Minibinder against a BadM/Rrf2 family transcriptional regulator

The target is a bacterial transcriptional regulator of the BadM/Rrf2 family, and the sequence shown may be one domain of it.

Target sequence: MRITTRGRYALRATLALARLSMDGSPVSISRLSEKEQISSVFLEQIFFKLRKAGIVESIRGPGGGFKISQPLDQITIKNVLDAAGEGLVLSPCGNIKKSCSHLNDCISYAIWAEATELVNNFFSSMTLGSIIKKYSAQFDNNIASCKD

Starting binder, the first template: GYRGVLEQLVREGRAILRARGPSLTKAEVLRIMAEVAAFLRQQARETGSARDRERFIEMAERVDFLAESVTPDNAEEKMAFMVEIFEDNA

This is the structural model for those sequences.
Amino acid sequence: MRITTRGRYALRATLALARLSMDGSPVSISRLSEKEQISSVFLEQIFFKLRKAGIVESIRGPGGGFKISQPLDQITIKNVLDAAGEGLVLSPCGNIKKSCSHLNDCISYAIWAEATELVNNFFSSMTLGSIIKKYSAQFDNNIASCKD
Amino acid sequence: GYRGVLEQLVREGRAILRARGPSLTKAEVLRIMAEVAAFLRQQARETGSARDRERFIEMAERVDFLAESVTPDNAEEKMAFMVEIFEDNA
């Protein structure tokens, strides 16, 4: 299991939006596309999901774009990944089965469920605010994105 | 079905873009998007599949979302984005 391109791009775009819109100004899809080197149509699809999840809000009209809709410390990395459709489940079935036909299968599922919970808890402990603060010096030095 | 409807919309959208792409106005693209969203919502009402109903409604909402950012300067580009979204989800 790995984070897909969708999850990686959703996180990059949301972080870029959070940084660029800190002064309260909306940021256009085209500006985000240029900044992060992510296609505009892909960003449109991502931002549809982010707005539906309440993470971003759109500003209509000329000069419009997007802004983060909640305090940065209230938006976790898990929130962003979930909104983008990046379900982080290590178990093959993804759901808890009520029956176990074999002891080793049941034990294996339990191991994957524990690992899944650890990964989800890790991302739930990180917020957009905490990440921007933690890496503020790197953002000020204009660290290149990891698009490559 | 859902896939077939999206494939039909891709074909029709590509034909419009080939014939009129550079001449498409904001008003024309918004009219087309409104008609496509209404068509998708009608498909949601007509399907017997709860899953396809949800998919059609969501796709109509995506079209509405895209329409919010159409301008005179990006009308053709936004029309092309709509077609690409249908193709990606077919």

The structures here are predicted, and so is every effect on binding, which is judged from how a structure prediction model rates the interface; nothing has been measured.

The first mutant carries E84D. Glu84 sits on the binder's fourth helix, where it packs against the target's Val41. The mutation keeps the negative charge but shortens the side chain. The mutant ranks far worse than the template, and the model finds no dependable placement for it, so there are no new contacts to read. The shorter side chain may simply reach Val41 less well. The template stays unchanged.

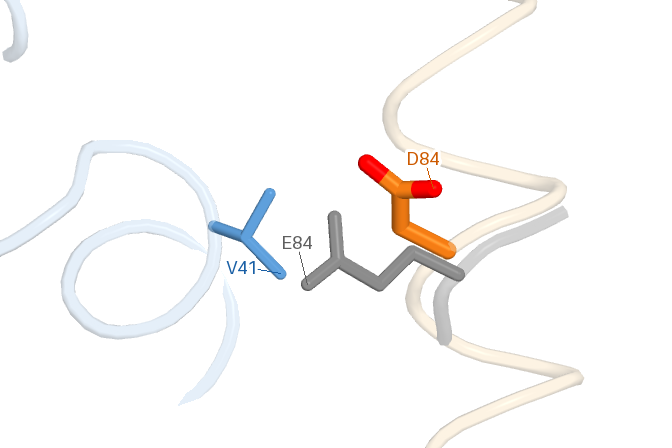
Close-up of E84D with the target's Val41, showing the old side chain in gray, the new one in orange and the target residue in blue. In every panel, a dashed line is a polar contact in that particular model; the discussion ignores those that don't recur across predictions.

F65T changes the binder's third helix. In the template, Phe65 lies against the target's Phe47, Phe48, Arg51 and Phe66, a largely aromatic patch. Threonine is much smaller and partly polar. This mutation is predicted to be strongly damaging, and the model no longer settles on a binding pose. A likely reason is that threonine is too small to replace the ring among the target's phenylalanines. Phe65 is kept.

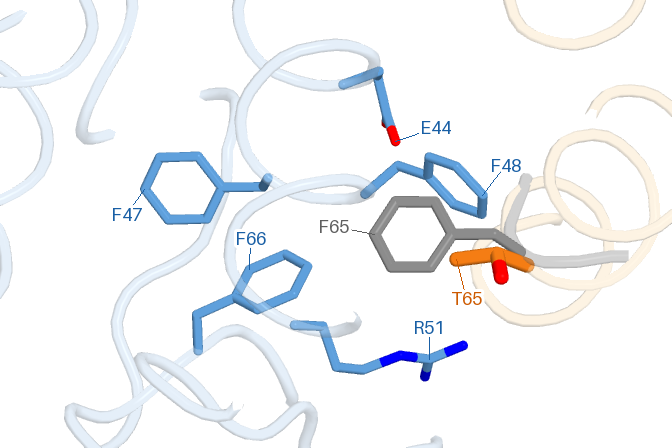
Close-up of F65T, with the variant laid onto the earlier design's pose, and the target's Glu44, Phe47, Phe48, Arg51 and Phe66.

L66M concerns the next residue along the third helix. Leu66 packs against the target's Glu44, and methionine offers a side chain of similar size that is also hydrophobic but more flexible. Predicted affinity decreases sharply, again without a pose that can be trusted. The contacts do not explain why so mild a swap costs so much. The template keeps Leu66.

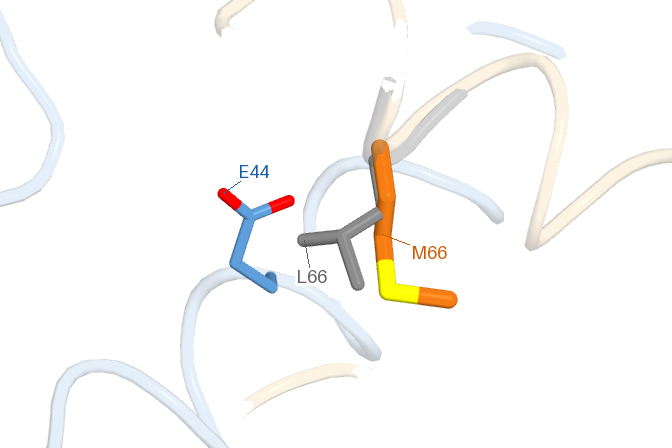
Close-up of L66M with the target's Glu44.

F81Y is on the fourth helix. Phe81 packs against the target's Ser40, Val41 and Glu44, and tyrosine adds a hydroxyl group to the same ring. The mutation is predicted to be tolerated, with a rank about level with the template's. Tyr81 keeps all three packing contacts and adds a hydrogen bond to Ser40, yet the extra bond brings no visible gain. The mutation is not carried forward.

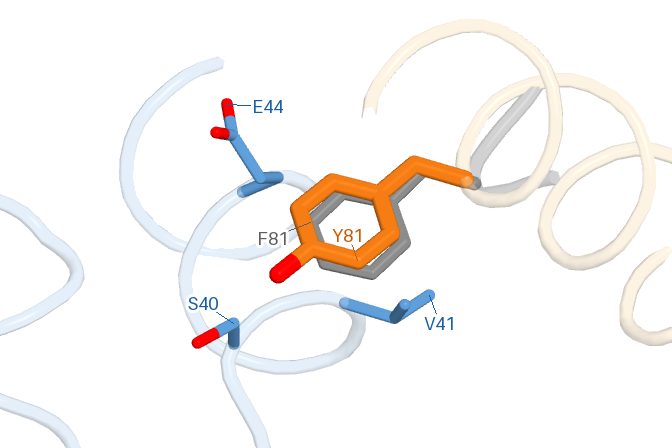
Close-up of F81Y with the target's Ser40, Val41 and Glu44.

E58W replaces a charged residue on the third helix with a large aromatic one. Glu58 packs against the target's Phe48, close to lysines on the target. The mutant is predicted to bind much more weakly, and its pose is not reliable enough to interpret. Tryptophan could in principle suit Phe48, but it gives up a negative charge near those lysines, which may be part of the cost. Glu58 stays in the template.

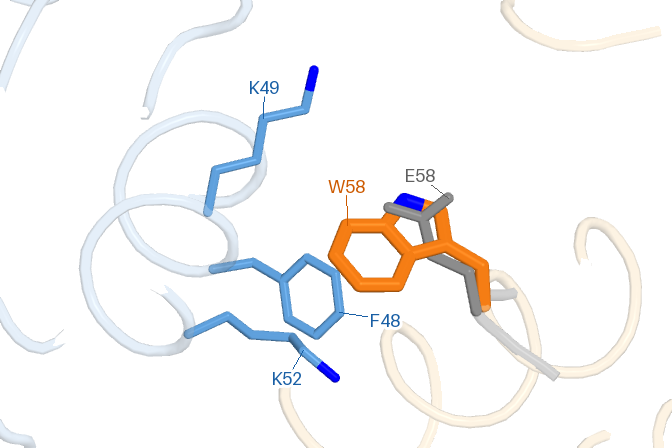
Close-up of E58W with the target's Phe48, Lys49 and Lys52.

E68R reverses a charge on the third helix. Glu68 forms a salt bridge with the target's Arg51, and an arginine there would face a like charge. The mutant ranks about the same as the template, but the binder adopts a different pose. Arg68 now hydrogen-bonds to the target's Gln70 and Gln74, including the backbone of Gln74. Because the binder has moved, this result says little about whether arginine suits the original site. The template keeps Glu68 and its pose.

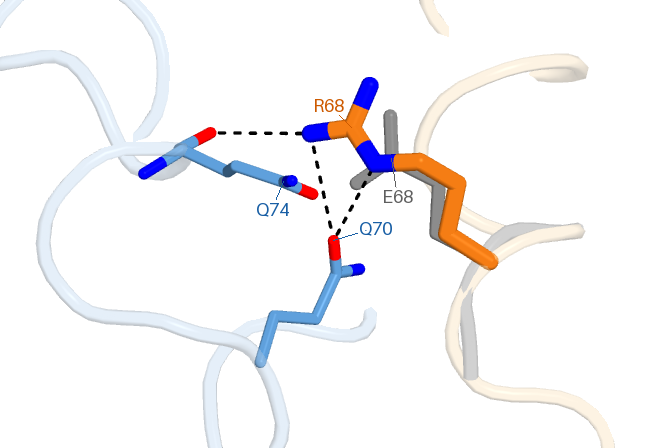
Close-up of E68R, with the old binder laid onto the new pose, and the target's Gln70 and Gln74.

I85V trims a hydrophobic side chain on the fourth helix by one carbon. Ile85 packs against the target's Gln45. Here the mutation is predicted to be highly damaging, and the model gives no firm placement for the mutant. With no contacts to compare, the size of the drop for such a small change remains unexplained. Ile85 is retained.

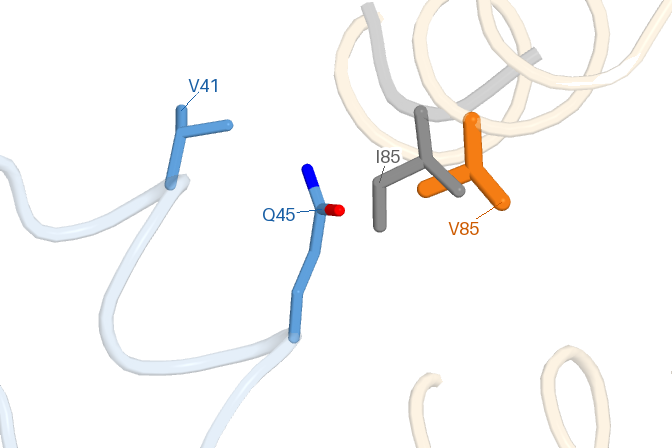
Close-up of I85V with the target's Val41 and Gln45.

F65N returns to the phenylalanine that rests on the target's Phe47, Phe48, Arg51 and Phe66, this time putting a small polar amide in its place. Predicted affinity falls steeply, and once more no convincing pose emerges. As with threonine, the probable problem is the loss of a large hydrophobic side chain from an aromatic patch. Phe65 remains.

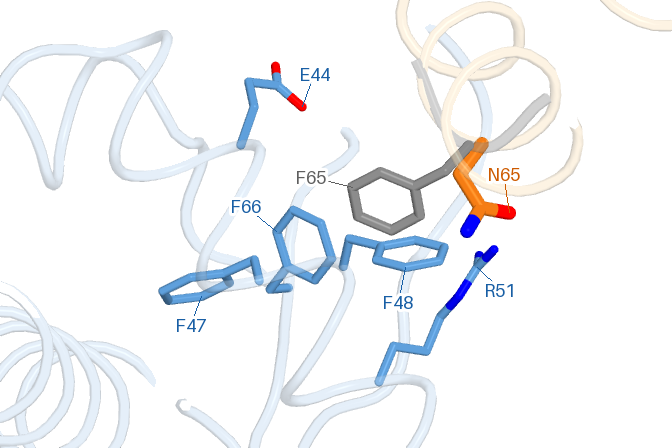
Close-up of F65N, with the variant laid onto the earlier design's pose, and the target's Glu44, Phe47, Phe48, Arg51 and Phe66.

E58K returns to Glu58, which packs against the target's Phe48, and swaps its negative charge for a positive one. The mutant ranks far worse, and its binding mode is left unresolved. Lysine would bring a positive charge towards the target's own lysines, so repulsion is a plausible cause. Tryptophan at this position, which also lacks the negative charge, fares just as poorly. The template keeps Glu58.

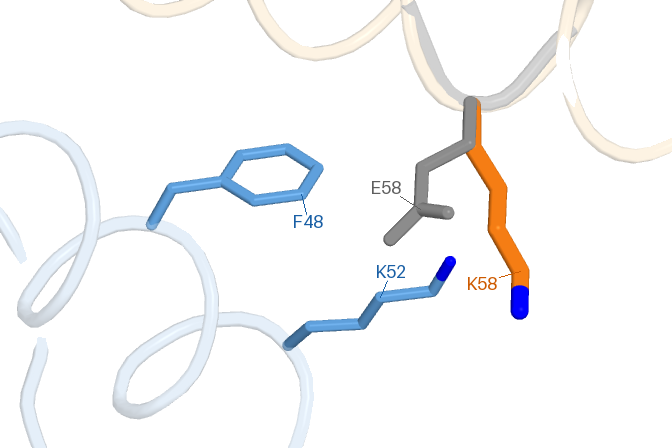
Close-up of E58K, with the variant laid onto the earlier design's pose, and the target's Phe48 and Lys52.

F81N places a small polar side chain where Phe81 packs against the target's Ser40, Val41 and Glu44. The mutant ranks better than the template. Asn81 hydrogen-bonds to Ser40 and still packs against Val41, but no longer touches Glu44. Elsewhere, the binder's Glu77 gains a hydrogen bond to Ser40. Since tyrosine also bonds to Ser40 without improving the rank, that bond alone is not a sufficient explanation; removing a bulky ring from beside the charged Glu44 may also help. F81N is carried forward, and the mutant becomes the new template.

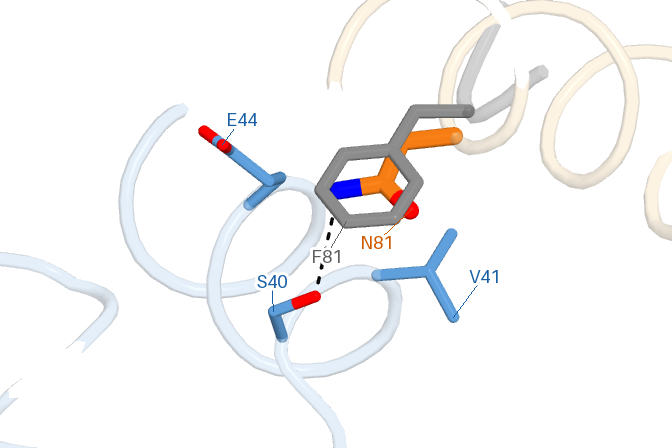
Close-up of F81N with the target's Ser40, Val41 and Glu44.

R62M is made on that template. Arg62, on the third helix, hydrogen-bonds to the target's Gln45 and packs against Phe48, but its positive charge lies near that of the target's Lys49. The mutant is predicted to bind much more tightly. Met62 packs against Glu44, Gln45 and Phe48. The binder's Glu58 also gains a salt bridge with Lys52, and its Asn89 a hydrogen bond to Gln45, while the bond from Glu77 to Ser40 is lost. An uncharged, hydrophobic side chain probably suits Phe48 and avoids repulsion from Lys49. R62M joins F81N in the template.

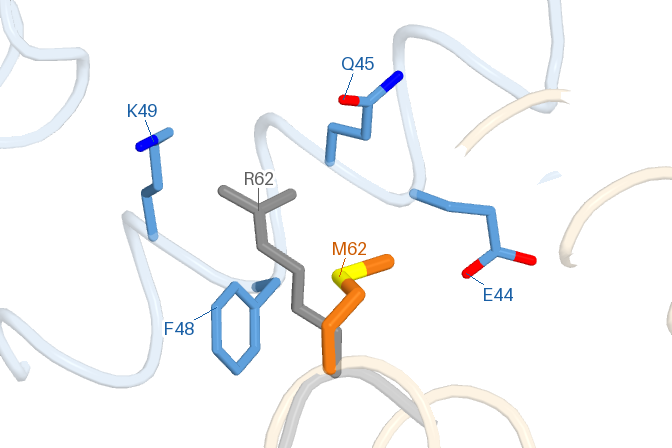
Close-up of R62M with the target's Glu44, Gln45, Phe48 and Lys49.

E84I exchanges the charged Glu84, which packs against the target's Val41, for a branched hydrophobic residue. Predicted affinity is essentially unchanged. Ile84 still packs against Val41, the neighboring Ile85 now touches Val41 too, and Glu77 regains its hydrogen bond to Ser40. These additions do not lift the rank, and the contacts do not show what offsets them. The template keeps Glu84.

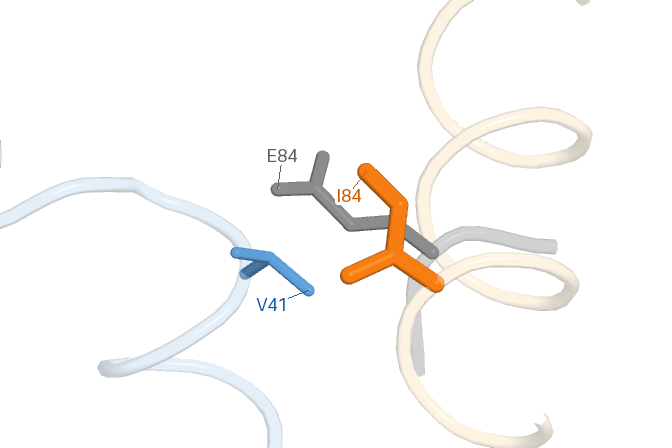
Close-up of E84I with the target's Val41.

I85V is made again, now on the template that carries F81N and R62M. Ile85 still packs against the target's Gln45. This time the mutation is predicted to be tolerated, ranking level with the template. Val85 keeps the contact with Gln45, although Asn81 loses its hydrogen bond to Ser40. The same mutation is costly on the starting binder, so its effect depends on the rest of the interface; which of the two earlier changes matters is not separated. Ile85 stays.

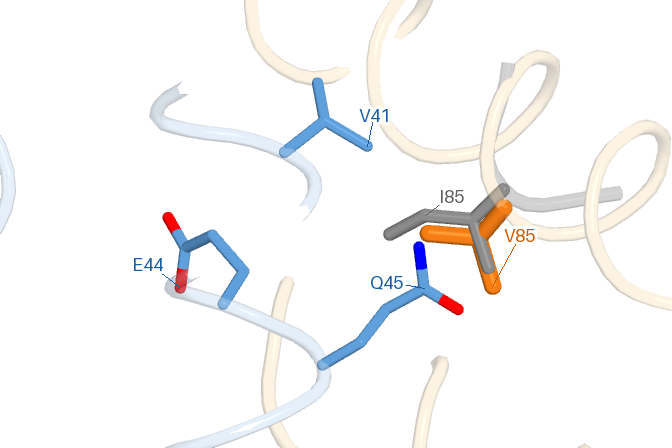
Close-up of I85V with the target's Val41, Glu44 and Gln45.

E68G removes the side chain of Glu68, and with it the salt bridge to the target's Arg51. The mutant is predicted to bind more weakly. Gly68 makes only marginal contact with the target's Arg60. Losing the negative charge opposite Arg51 is the simplest explanation, though glycine can also loosen a helix. The template retains Glu68.

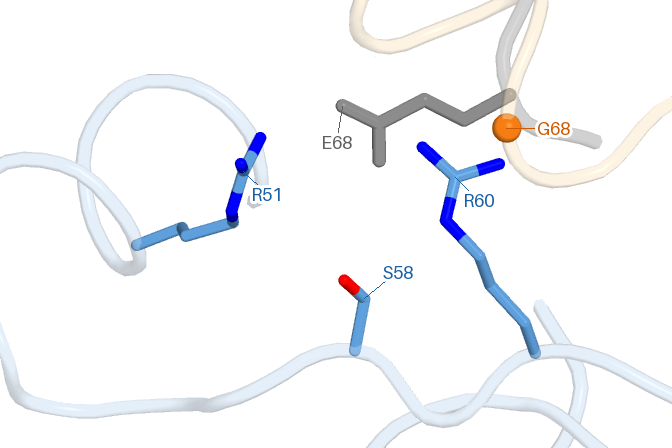
Close-up of E68G with the target's Arg51, Ser58 and Arg60.

L66F puts a larger, aromatic side chain in place of Leu66, which packs against the target's Glu44. The mutation is predicted to be severely damaging. Phe66 of the binder still touches Glu44, and Ile85 picks up a contact with Val41, but Met62 lets go of Glu44 and Gln45, and Asn81 loses its hydrogen bond to Ser40. The bulkier ring may disturb its neighbors. Leu66 is kept.

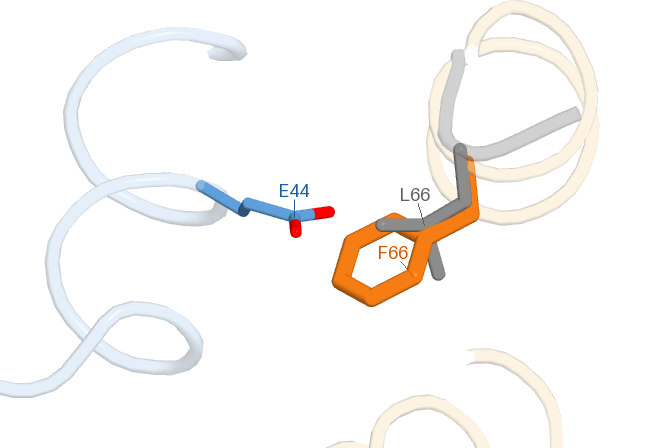
Close-up of L66F with the target's Glu44.

F65M tests a flexible hydrophobic side chain in place of Phe65, which on this template packs against the target's Glu44, Phe47, Phe48, Arg51 and Phe66. The mutant ranks worse. Met65 holds on to Phe48, Arg51 and Phe66 but loses Glu44 and Phe47. Met62 also drops its contact with Glu44, while Glu68 gains one with Arg60. Methionine is hydrophobic but lacks the aromatic ring, which probably matters among the target's phenylalanines. The template keeps Phe65.

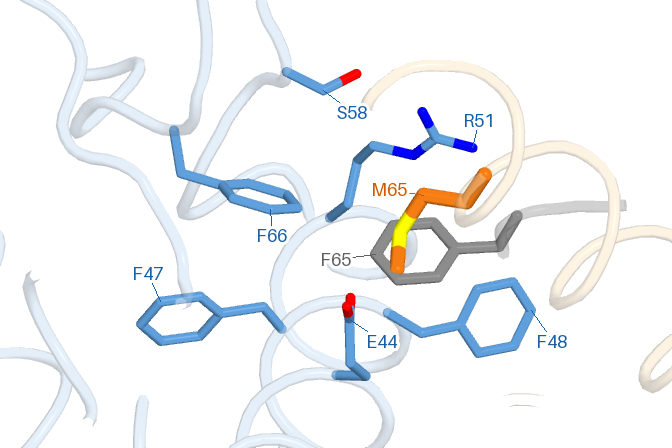
Close-up of F65M with the target's Glu44, Phe47, Phe48, Arg51, Ser58 and Phe66.

S69K lengthens and charges a third-helix residue that has no steady contact with the target. Predicted affinity decreases. Lys69 does reach the target, with a hydrogen bond to Ser58 and packing against Phe66, but Phe65 loses its contact with Glu44 and Asn81 its bond to Ser40. The new contacts apparently do not make up for this, and the added positive charge may sit poorly near the target's arginines. Ser69 stays.

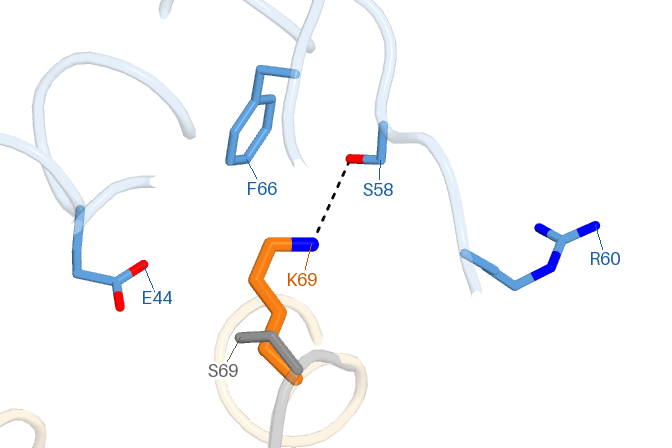
Close-up of S69K with the target's Glu44, Ser58, Arg60 and Phe66.

The best design overall is the template with F81N + R62M, which ranks far better than the starting binder and has a confidently predicted interface.

Final binder sequence: GYRGVLEQLVREGRAILRARGPSLTKAEVLRIMAEVAAFLRQQARETGSARDRERFIEMAEMVDFLAESVTPDNAEEKMANMVEIFEDNA

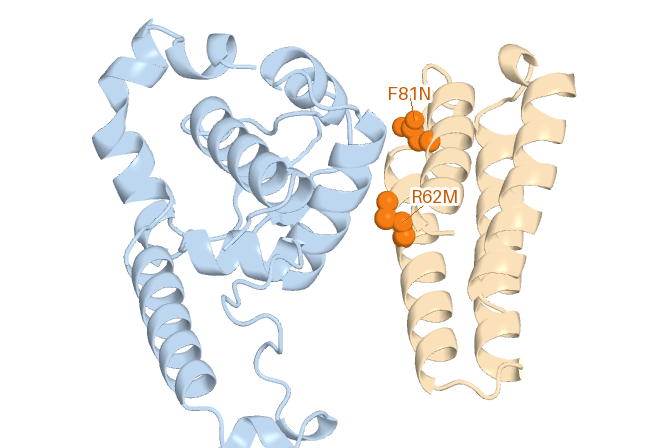
The whole final complex, with the target in pale blue, the binder in pale orange and the side chains that differ from the start as orange spheres.

The predictions favor a binder whose third helix brings a hydrophobic center with negative charges around it. Position 65 needs a large aromatic side chain against the target's Phe47, Phe48 and Phe66: threonine, asparagine and methionine all rank lower. Position 66 favors leucine over both methionine and phenylalanine, though only the phenylalanine result comes with contacts that hint at why. Position 62 favors uncharged, hydrophobic methionine over arginine, which lies near the target's Lys49.

Negative charge suits position 58, near Lys52, where tryptophan and lysine both do badly. It also suits position 68, opposite Arg51, where glycine ranks worse; arginine there holds its rank only by shifting the binder to another pose. Glu61 pairs with Lys52 as well, but no mutant tests it.

On the fourth helix, position 81 favors small, polar asparagine near Ser40 and Val41, while tyrosine merely matches phenylalanine. Position 84 needs enough length to reach Val41: isoleucine is tolerated on the later template, whereas aspartate fails on the starting one, so the comparison is indirect. Position 85 accepts valine only on the later template. Lys78, Asp88 and Asn89 make polar contacts with Glu44 or Gln45 but are untested. The main things to avoid are extra positive charge facing the target's lysines and arginines, small or polar replacements at position 65, and new contacts that disturb Phe65 or Met62.